# Designing a minibinder against a Campylobacter anatolicus DsbA protein

The target is a DsbA family protein from Campylobacter anatolicus, and the binder has 69 residues. Every structure and every change in binding described here comes from computation, with no measurement behind it.

Target sequence: MKIPFFTKTFKALLISTLISTSAFSFTQGVDYDILPTRIDVPTPSLTKVFNYSCVYCYRFDKSVTQKLMSKLEGVKFIPMHLDSKGKFGETTSKILASMLALDEKNGIDVFNDKSKFKQAKFTIYKSTHDKKEELSKDAFIAMALKAAKISQSEYEDALNLPRTQQILSEWANAYDIAKIQGIPAFVVNGKYIININTPQLSIDSMAELVKFLLER

Starting design: MELRISDLLPGRIDENFLDPEAMVAHGLRMVERAKGRWSREDRRRWLRNNVPKDHPERPAFRRLLFGPR

This is the structural model for those sequences.
């Protein structure tokens, strides 16, 4: 009685490990440039030059800015409002600088829902771009103050804070930055401007570009 | 995958609020430096997103991206 031997073919299982590496290569003059004049801001930092009447600035603040900053450790976010665009450009700078100074005094991050800066900024954005409201200057101010939950007198006091005036002075740099590529503009350590219109840029690759520039 | 940042900026060359001629000059220099790193599809995408169809400088951008016609 012969027992049949079954030779099993041992097929070596080729484990194809698809090693997915995110390799980013960044080139000056393509992905970023050097500002003609370095601006005096804290480091490490990312500055966003924006304006309330800029629809692209609104889209970025809805979809990009907070997510980008969440991928960065130990990097100060510096909002910088351009006052020379839109009917209420200067008024918006005064409102937002005052709200930013109040948030700083109370230890409130600008991405927190309790931020007066955040609430005023997004109310202004929505009025301008979504509702397209035609407001008087006084009604525009009242709308922003209501969103920030402060009175007119509290706003007037905040506008006179030395810190508010320092922020407005820092925001004077916005015009020369905006002339380079328009807005929104992103500046690393007051030195490097990011080219945000390259075809393959994502939030992840933008975060890697910021990290790369911080080491420069 | 994350949002492509450039999809937020359609018609950016026409949206230069401060200096339209400087913005076009910047765009032409950037394209000349960058195009060798872009696929043909990315070049088409860039042109579509940044230069309106009837823009006076569109033939210059198209020539720079794709060569003479």
């Amino acid at each position: 009685m012969k027992i049949p031997f079954f030779t099993k073919t041992f097929k070596a299982l080729l484990i194809s490990t698809l090693i997915s590496t995110s390799a980013f290569s960044f080139t000056q003059g393509v992905d970023y440039d050097i500002l003609p004049t370095r601006i005096d801001v804290p480091t490490p930092s990312l500055t966003k030059v924006f304006n309330y009447s800029c629809v692209y600035c609104y889209r970025f603040d809805k979809s990009v800015t907070q997510k980008l900053m969440s991928k960065l450790e130990g990097v100060k976010f510096i909002p910088m409002h351009l006052d020379s665009k839109g009917k209420f450009g200067e008024t918006t700078s005064k409102i937002l600088a005052s709200m930013l100074a109040l948030d700083e005094k109370n230890g409130i991050d600008v991405f927190n829902d309790k931020s007066k800066f955040k609430q005023a900024k997004f109310t202004i954005y929505k009025s301008t771009h979504d509702k397209k409201e035609e407001l008087s200057k006084d009604a525009f101010i009242a709308m922003a103050l209501k969103a920030a939950k402060i009175s007119q007198s509290e706003y007037e006091d905040a506008l006179n804070l030395p810190r508010t005036q320092q922020i407005l002075s820092e925001w004077a740099n916005a015009y020369d930055i905006a002339k380079i590529q328009g807005i929104p503009a992103f500046v690393v350590n007051g030195k490097y401007i990011i080219n945000i219109n390259t075809p393959q840029l994502s939030i992840d690759s933008m975060a890697e570009l910021v990290k790369f520039l911080l080491e420069r | 995958m994350e949002l492509r940042i450039s999809d937020l900026l359609p018609g950016r060359i026409d949206e230069n609020f401060l200096d339209p001629e400087a913005m076009v000059a910047h765009g032409l220099r950037m394209v000349e430096r960058a195009k060798g790193r872009w696929s043909r599809e990315d070049r088409r995408r860039w042109l579509r997103n940044n230069v309106p169809k009837d823009h006076p400088e569109r033939p210059a951008f198209r020539r720079l991206l794709f060569g003479p016609r």

The starting binder lays a long N-terminal loop across the target. Its Ile5, Leu8 and Leu9 gather around the target's Phe60, and its Leu18 reaches the target's Tyr175. The binder's first helix passes the target's Gln181, Gly29 and Val30, while its second meets the target's loop from Asn197 to Gln200.

Each mutant carries one swap in the binder and is compared with the parent, the best design up to that point.

## The long loop at positions 8 and 18

Changing leucine 8 to methionine is computed to be neutral, so the parent stays. Both residues hydrogen-bond through their backbone to the target's Arg59. Leucine rests on the target's Phe60, whereas methionine lies against Arg59 and Val64, apparently an even trade of nonpolar contact. New interactions elsewhere, including a salt bridge from binder Arg33 to target Asp33, bring no net gain.

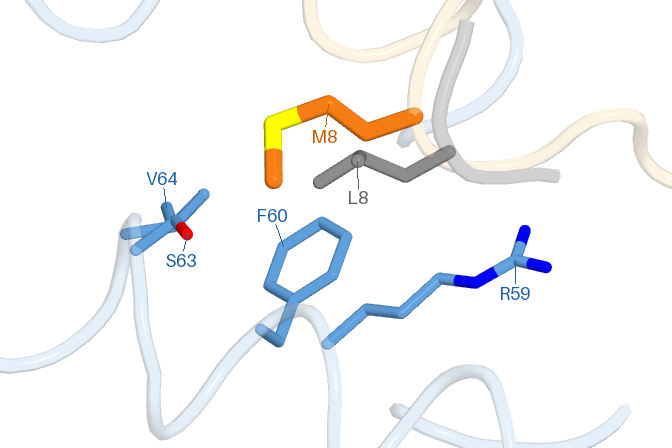
Leucine 8 to methionine near the target's Arg59, Phe60, Ser63 and Val64, with the old side chain gray, the new one orange and target residues blue. Throughout, dashed lines are the polar contacts of just the one model drawn; the description keeps to bonds found in a majority of the models.

The swap of leucine 18 to isoleucine is computed to be favorable, and this mutant becomes the parent. Leucine touches only the target's Tyr175, while isoleucine also reaches Ala178 and Lys179. Its branch near the backbone may suit this helical surface, although binder Arg37 loses a hydrogen bond to the backbone of target Ser25.

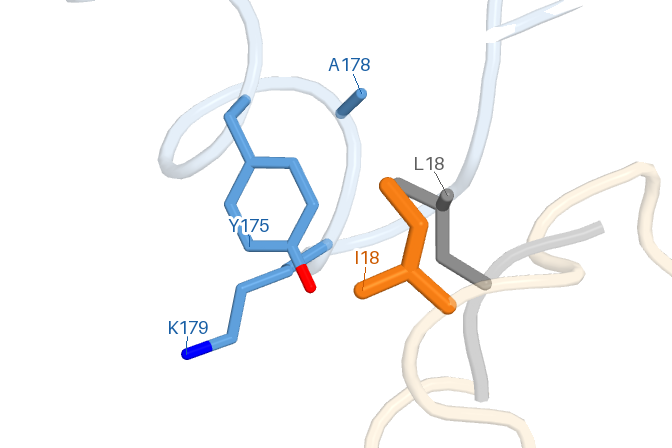
Leucine 18 to isoleucine beside the target's Tyr175, Ala178 and Lys179.

## Contacts near the target's Pro199 and Lys179

For tryptophan 38 to asparagine, the computed effect is strongly unfavorable. The tryptophan lies against the target's Pro199, and without it the binder cannot be placed reliably. Aromatic rings pair well with proline, and a small amide probably cannot replace that broad surface.

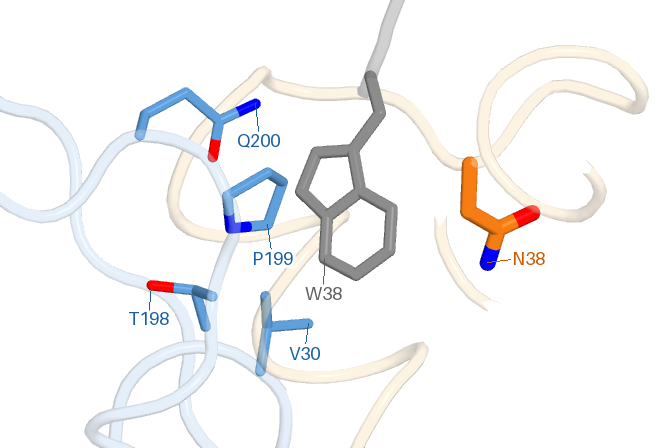
Tryptophan 38 to asparagine, overlaid on the parent's pose, with the target's Val30, Thr198, Pro199 and Gln200.

Asparagine 16 to isoleucine is computed to be unfavorable. In the parent, the asparagine hydrogen-bonds to the backbone of the target's Lys179 and touches Lys179 and Gly182. Isoleucine makes no consistent contact, and its hydrocarbon side chain cannot supply a hydrogen bond, which likely accounts for the loss.

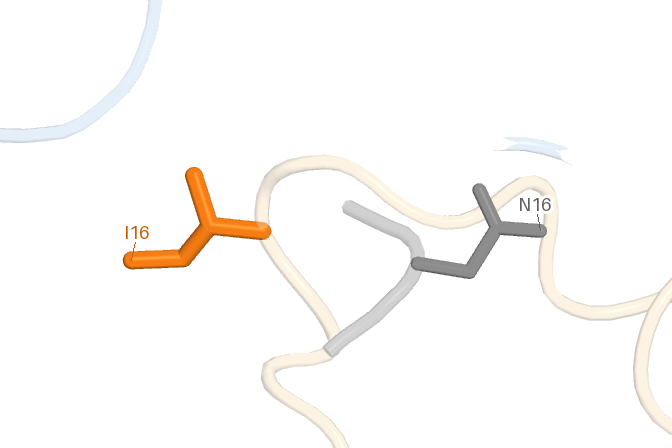
Asparagine 16 to isoleucine, with the old binder overlaid on the new pose and no target residue near enough to draw.

Turning arginine 4 to leucine makes no real computed difference, and the parent is retained. The arginine only grazes the target's Pro199, Gln200 and Leu201, and leucine settles against Gln200. The positive charge seems to matter little at this edge of the interface.

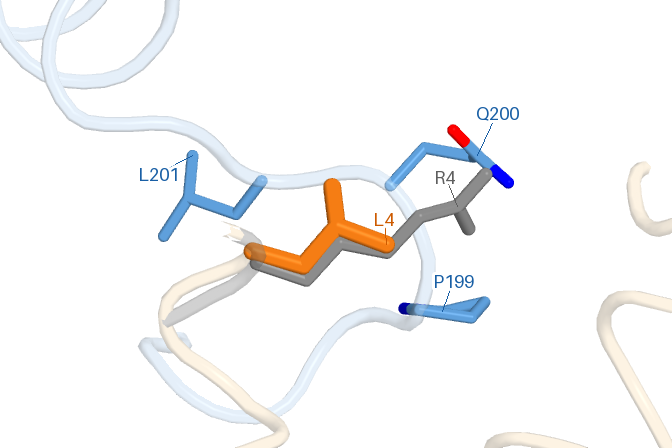
Arginine 4 to leucine next to the target's Pro199, Gln200 and Leu201.

## The first helix

Methionine 30 to aspartate is computed to be highly unfavorable. Methionine packs against the target's Val30 and Asn195, and aspartate gives up both for a hydrogen bond to Asn197. Binder Arg33 and Ala34 also lose their hold on target Gly29 and Val30, though a few contacts form elsewhere. A short, charged side chain in place of a nonpolar one plausibly unseats this part of the helix.

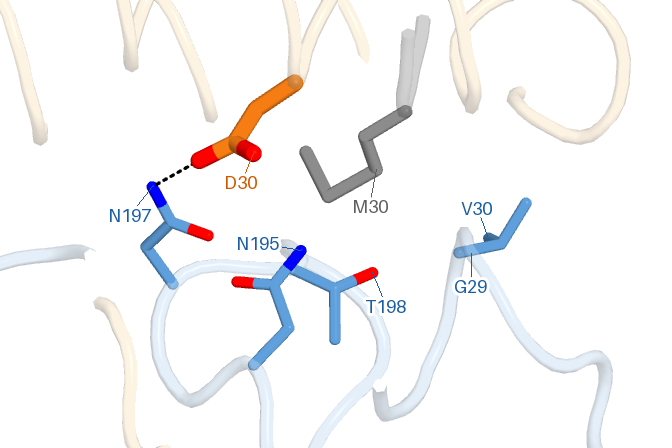
Methionine 30 to aspartate among the target's Gly29, Val30, Asn195, Asn197 and Thr198.

Next door, arginine 29 to phenylalanine is computed to be unfavorable. The arginine has no lasting contact with the target, and phenylalanine merely brushes the target's Gly29. These contacts do not explain the result.

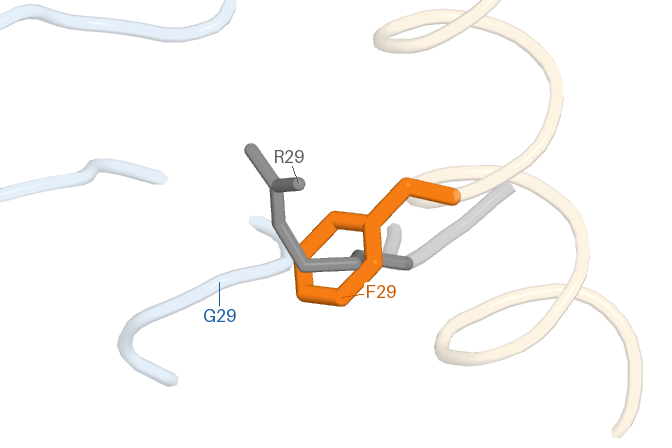
Arginine 29 to phenylalanine near the target's Gly29.

## The N-terminal segment

With leucine 8 to valine, the computed change is unfavorable. Valine packs on the target's Arg59, Phe60 and Val64, where leucine packs on Phe60 alone, but the backbone hydrogen bond to Arg59 is no longer seen. Binder Leu9 also shifts from target Asn197 toward Pro184. Since methionine keeps that bond and is tolerated, valine's branching near the backbone may be the problem.

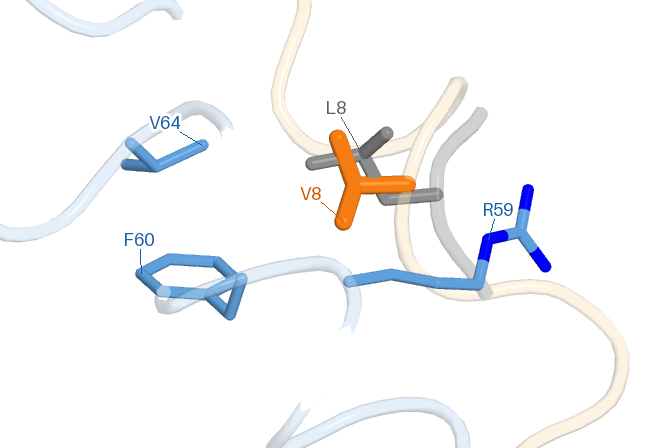
Leucine 8 to valine with the target's Arg59, Phe60 and Val64.

Methionine 1 to lysine comes out level with the parent in the computation and is not kept. Neither residue makes steady contact with the target, as is common at a chain end.

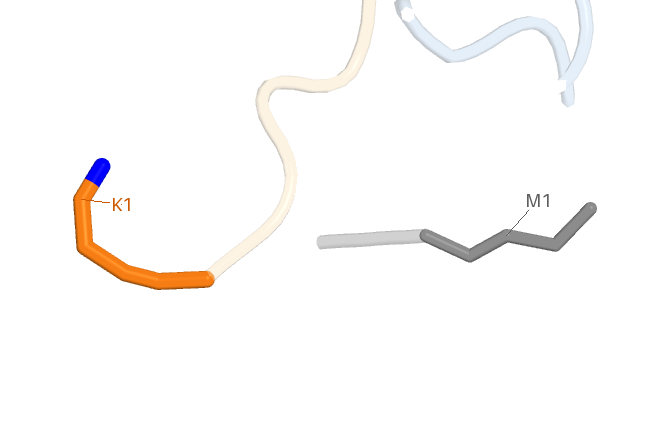
Methionine 1 to lysine, with the old binder overlaid on the new pose and no target residue within drawing range.

The mutant taking leucine 9 to glutamine is computed to be favorable and becomes the parent. Glutamine keeps leucine's packing on the target's Tyr56, Phe60 and Ile196, drops the contact with Asn197, and adds a hydrogen bond to the Ile196 backbone. It seems to do two jobs, covering nonpolar surface with its carbons while its amide satisfies a polar main-chain group.

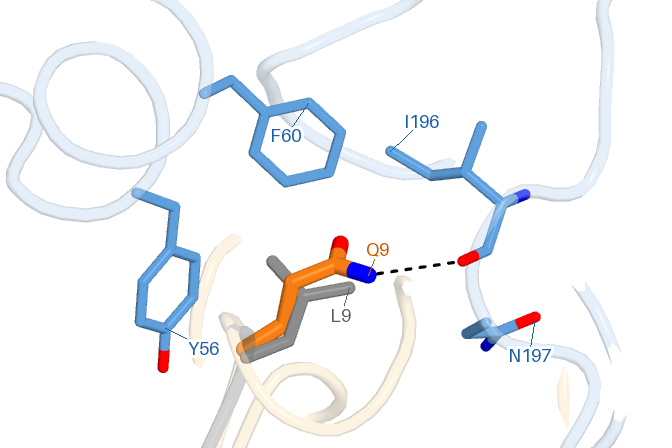
Leucine 9 to glutamine among the target's Tyr56, Phe60, Ile196 and Asn197.

On this new parent, leucine 8 to valine is computed to be strongly unfavorable. Valine again touches the target's Arg59, Phe60 and Val64 without the backbone bond to Arg59. Binder Gln9 now loses its bond to target Ile196 as well, and binder Ser6 and Arg45 leave target Asn197 and Pro199. The larger penalty suggests that position 8 helps hold Gln9 in place.

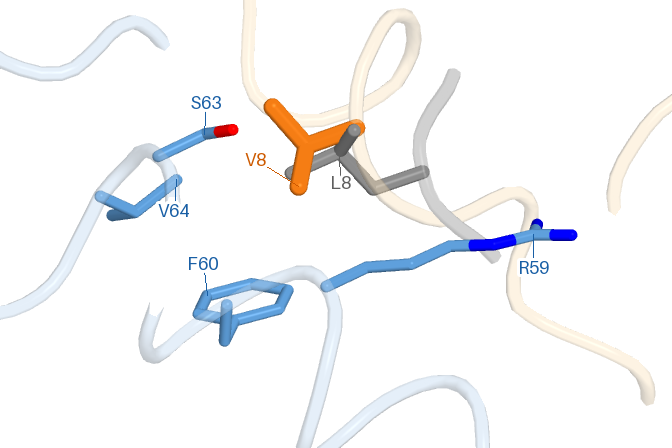
Leucine 8 to valine beside the target's Arg59, Phe60, Ser63 and Val64.

## The second helix and the Tyr175 patch

Computation finds tryptophan 46 to glutamine very unfavorable. The tryptophan hydrogen-bonds to the backbone of the target's Asn197, and the mutant has no dependable bound pose. Glutamine can also donate a hydrogen bond, so the ring's size and rigidity probably matter, perhaps within the binder's own fold too.

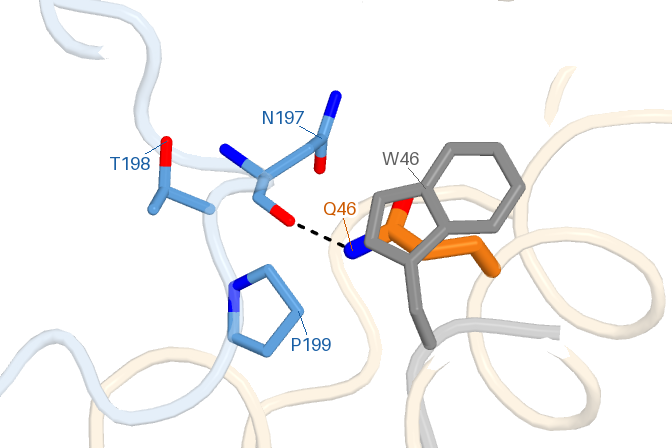
Tryptophan 46 to glutamine near the target's Asn197, Thr198 and Pro199.

Returning isoleucine 18 to leucine is computed to be unfavorable, in agreement with the earlier comparison. This time both residues touch the target's Tyr175, Ala178 and Lys179, so reach alone cannot explain the preference. Binder Arg12 loses a bond to the backbone of target Pro184, and binder Asn50 stops packing on target Asn197. Isoleucine may therefore help by positioning the loop.

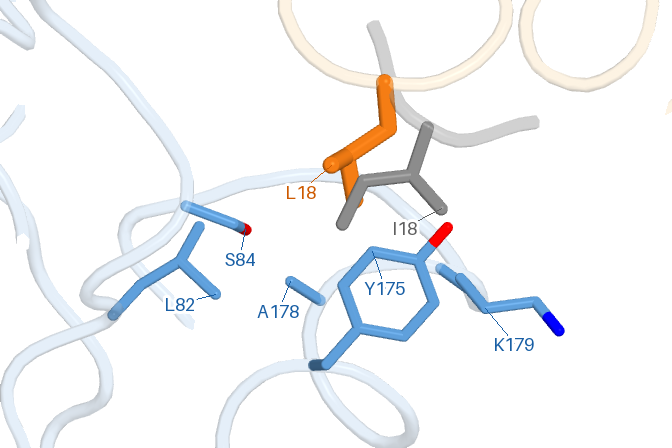
Isoleucine 18 to leucine with the target's Leu82, Ser84, Tyr175, Ala178 and Lys179.

Aspartate 42 to histidine is computed to be severely unfavorable. Aspartate sits against the target's Pro199 and Gln200 and hydrogen-bonds to the latter, whereas the mutant yields no trustworthy placement. The histidine ring may be too bulky for this spot.

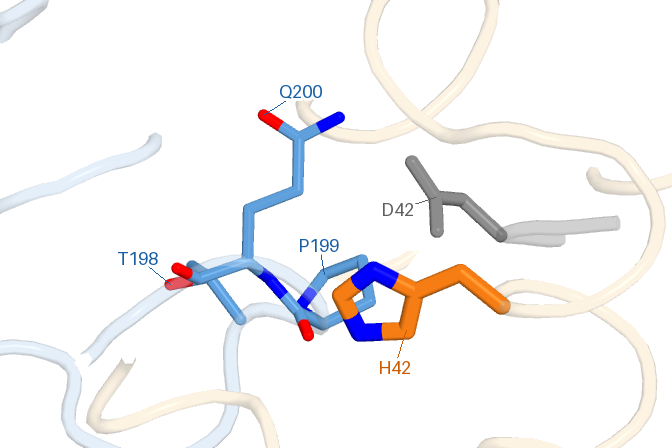
Aspartate 42 to histidine, overlaid on the parent's pose, with the target's Thr198, Pro199 and Gln200.

## Around the target's Leu201 and Gln200

Swapping isoleucine 5 to leucine is computed to be favorable, giving a new parent. Both residues pack on the target's Phe60, Val64, Leu201 and Ser202 and form a backbone-to-backbone hydrogen bond with Leu201. Leucine trades a contact with the target's Ile203 for one with Met206, suggesting that its forked tip fits this hydrophobic patch better. Binder Arg4 and Arg12 also gain hydrogen bonds, to target Gln200 and the Gly182 backbone respectively.

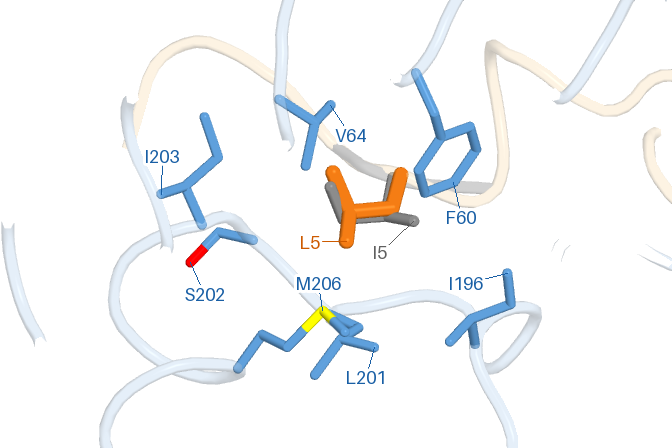
Isoleucine 5 to leucine among the target's Phe60, Val64, Ile196, Leu201, Ser202, Ile203 and Met206.

Aspartate 42 to serine is computed to be about neutral, leaving the parent in place. Serine stops packing on the target's Gln200 but keeps the hydrogen bond to it and the contact with Pro199. Together with the histidine result, this suggests that small size and hydrogen bonding matter more here than negative charge.

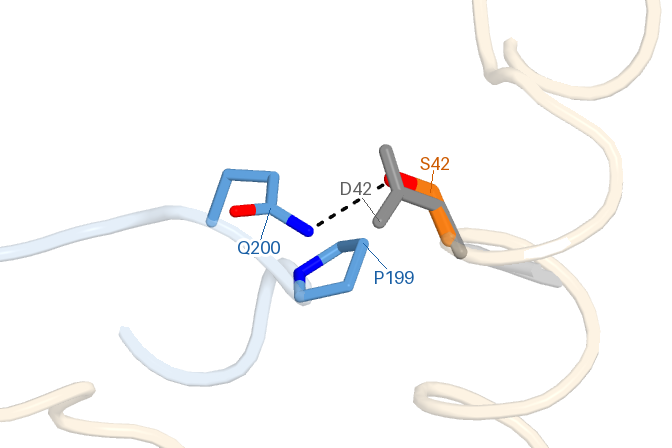
Aspartate 42 to serine beside the target's Pro199 and Gln200.

## The resulting interface

The best design carries three swaps: isoleucine 5 to leucine, leucine 9 to glutamine and leucine 18 to isoleucine. It is computed to be far more favorable than the start, and its interface is predicted with confidence.

Final design: MELRLSDLQPGRIDENFIDPEAMVAHGLRMVERAKGRWSREDRRRWLRNNVPKDHPERPAFRRLLFGPR

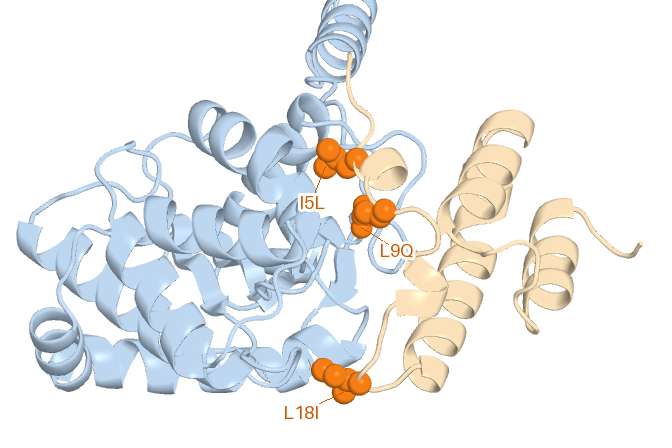
The whole final complex, with the target pale blue, the binder pale orange and the side chains that differ from the start as orange spheres.

## What the target asks of a binder

Around the target's Phe60, the predictions favor leucine at binder position 5, leucine or methionine at 8, and glutamine at 9, combining nonpolar packing with hydrogen bonds that involve the backbone. Further along the loop, they favor asparagine at 16 for the backbone of target Lys179, and isoleucine at 18 against target Tyr175.

The predictions also favor keeping the binder's Met30 against the target's Val30 and Asn195. The target's loop from Asn197 to Gln200 is best served by tryptophans at binder positions 38 and 46 and a small hydrogen-bonding residue at 42. Binder positions 1 and 4 tolerate the swaps tried.

The binder swaps to avoid, on these predictions, are valine at 8, isoleucine at 16, phenylalanine at 29, aspartate at 30, histidine at 42, and an amide in place of either tryptophan. Touching more target residues is not enough, as valine 8 shows, and the favored designs keep their packing and backbone hydrogen bonds together.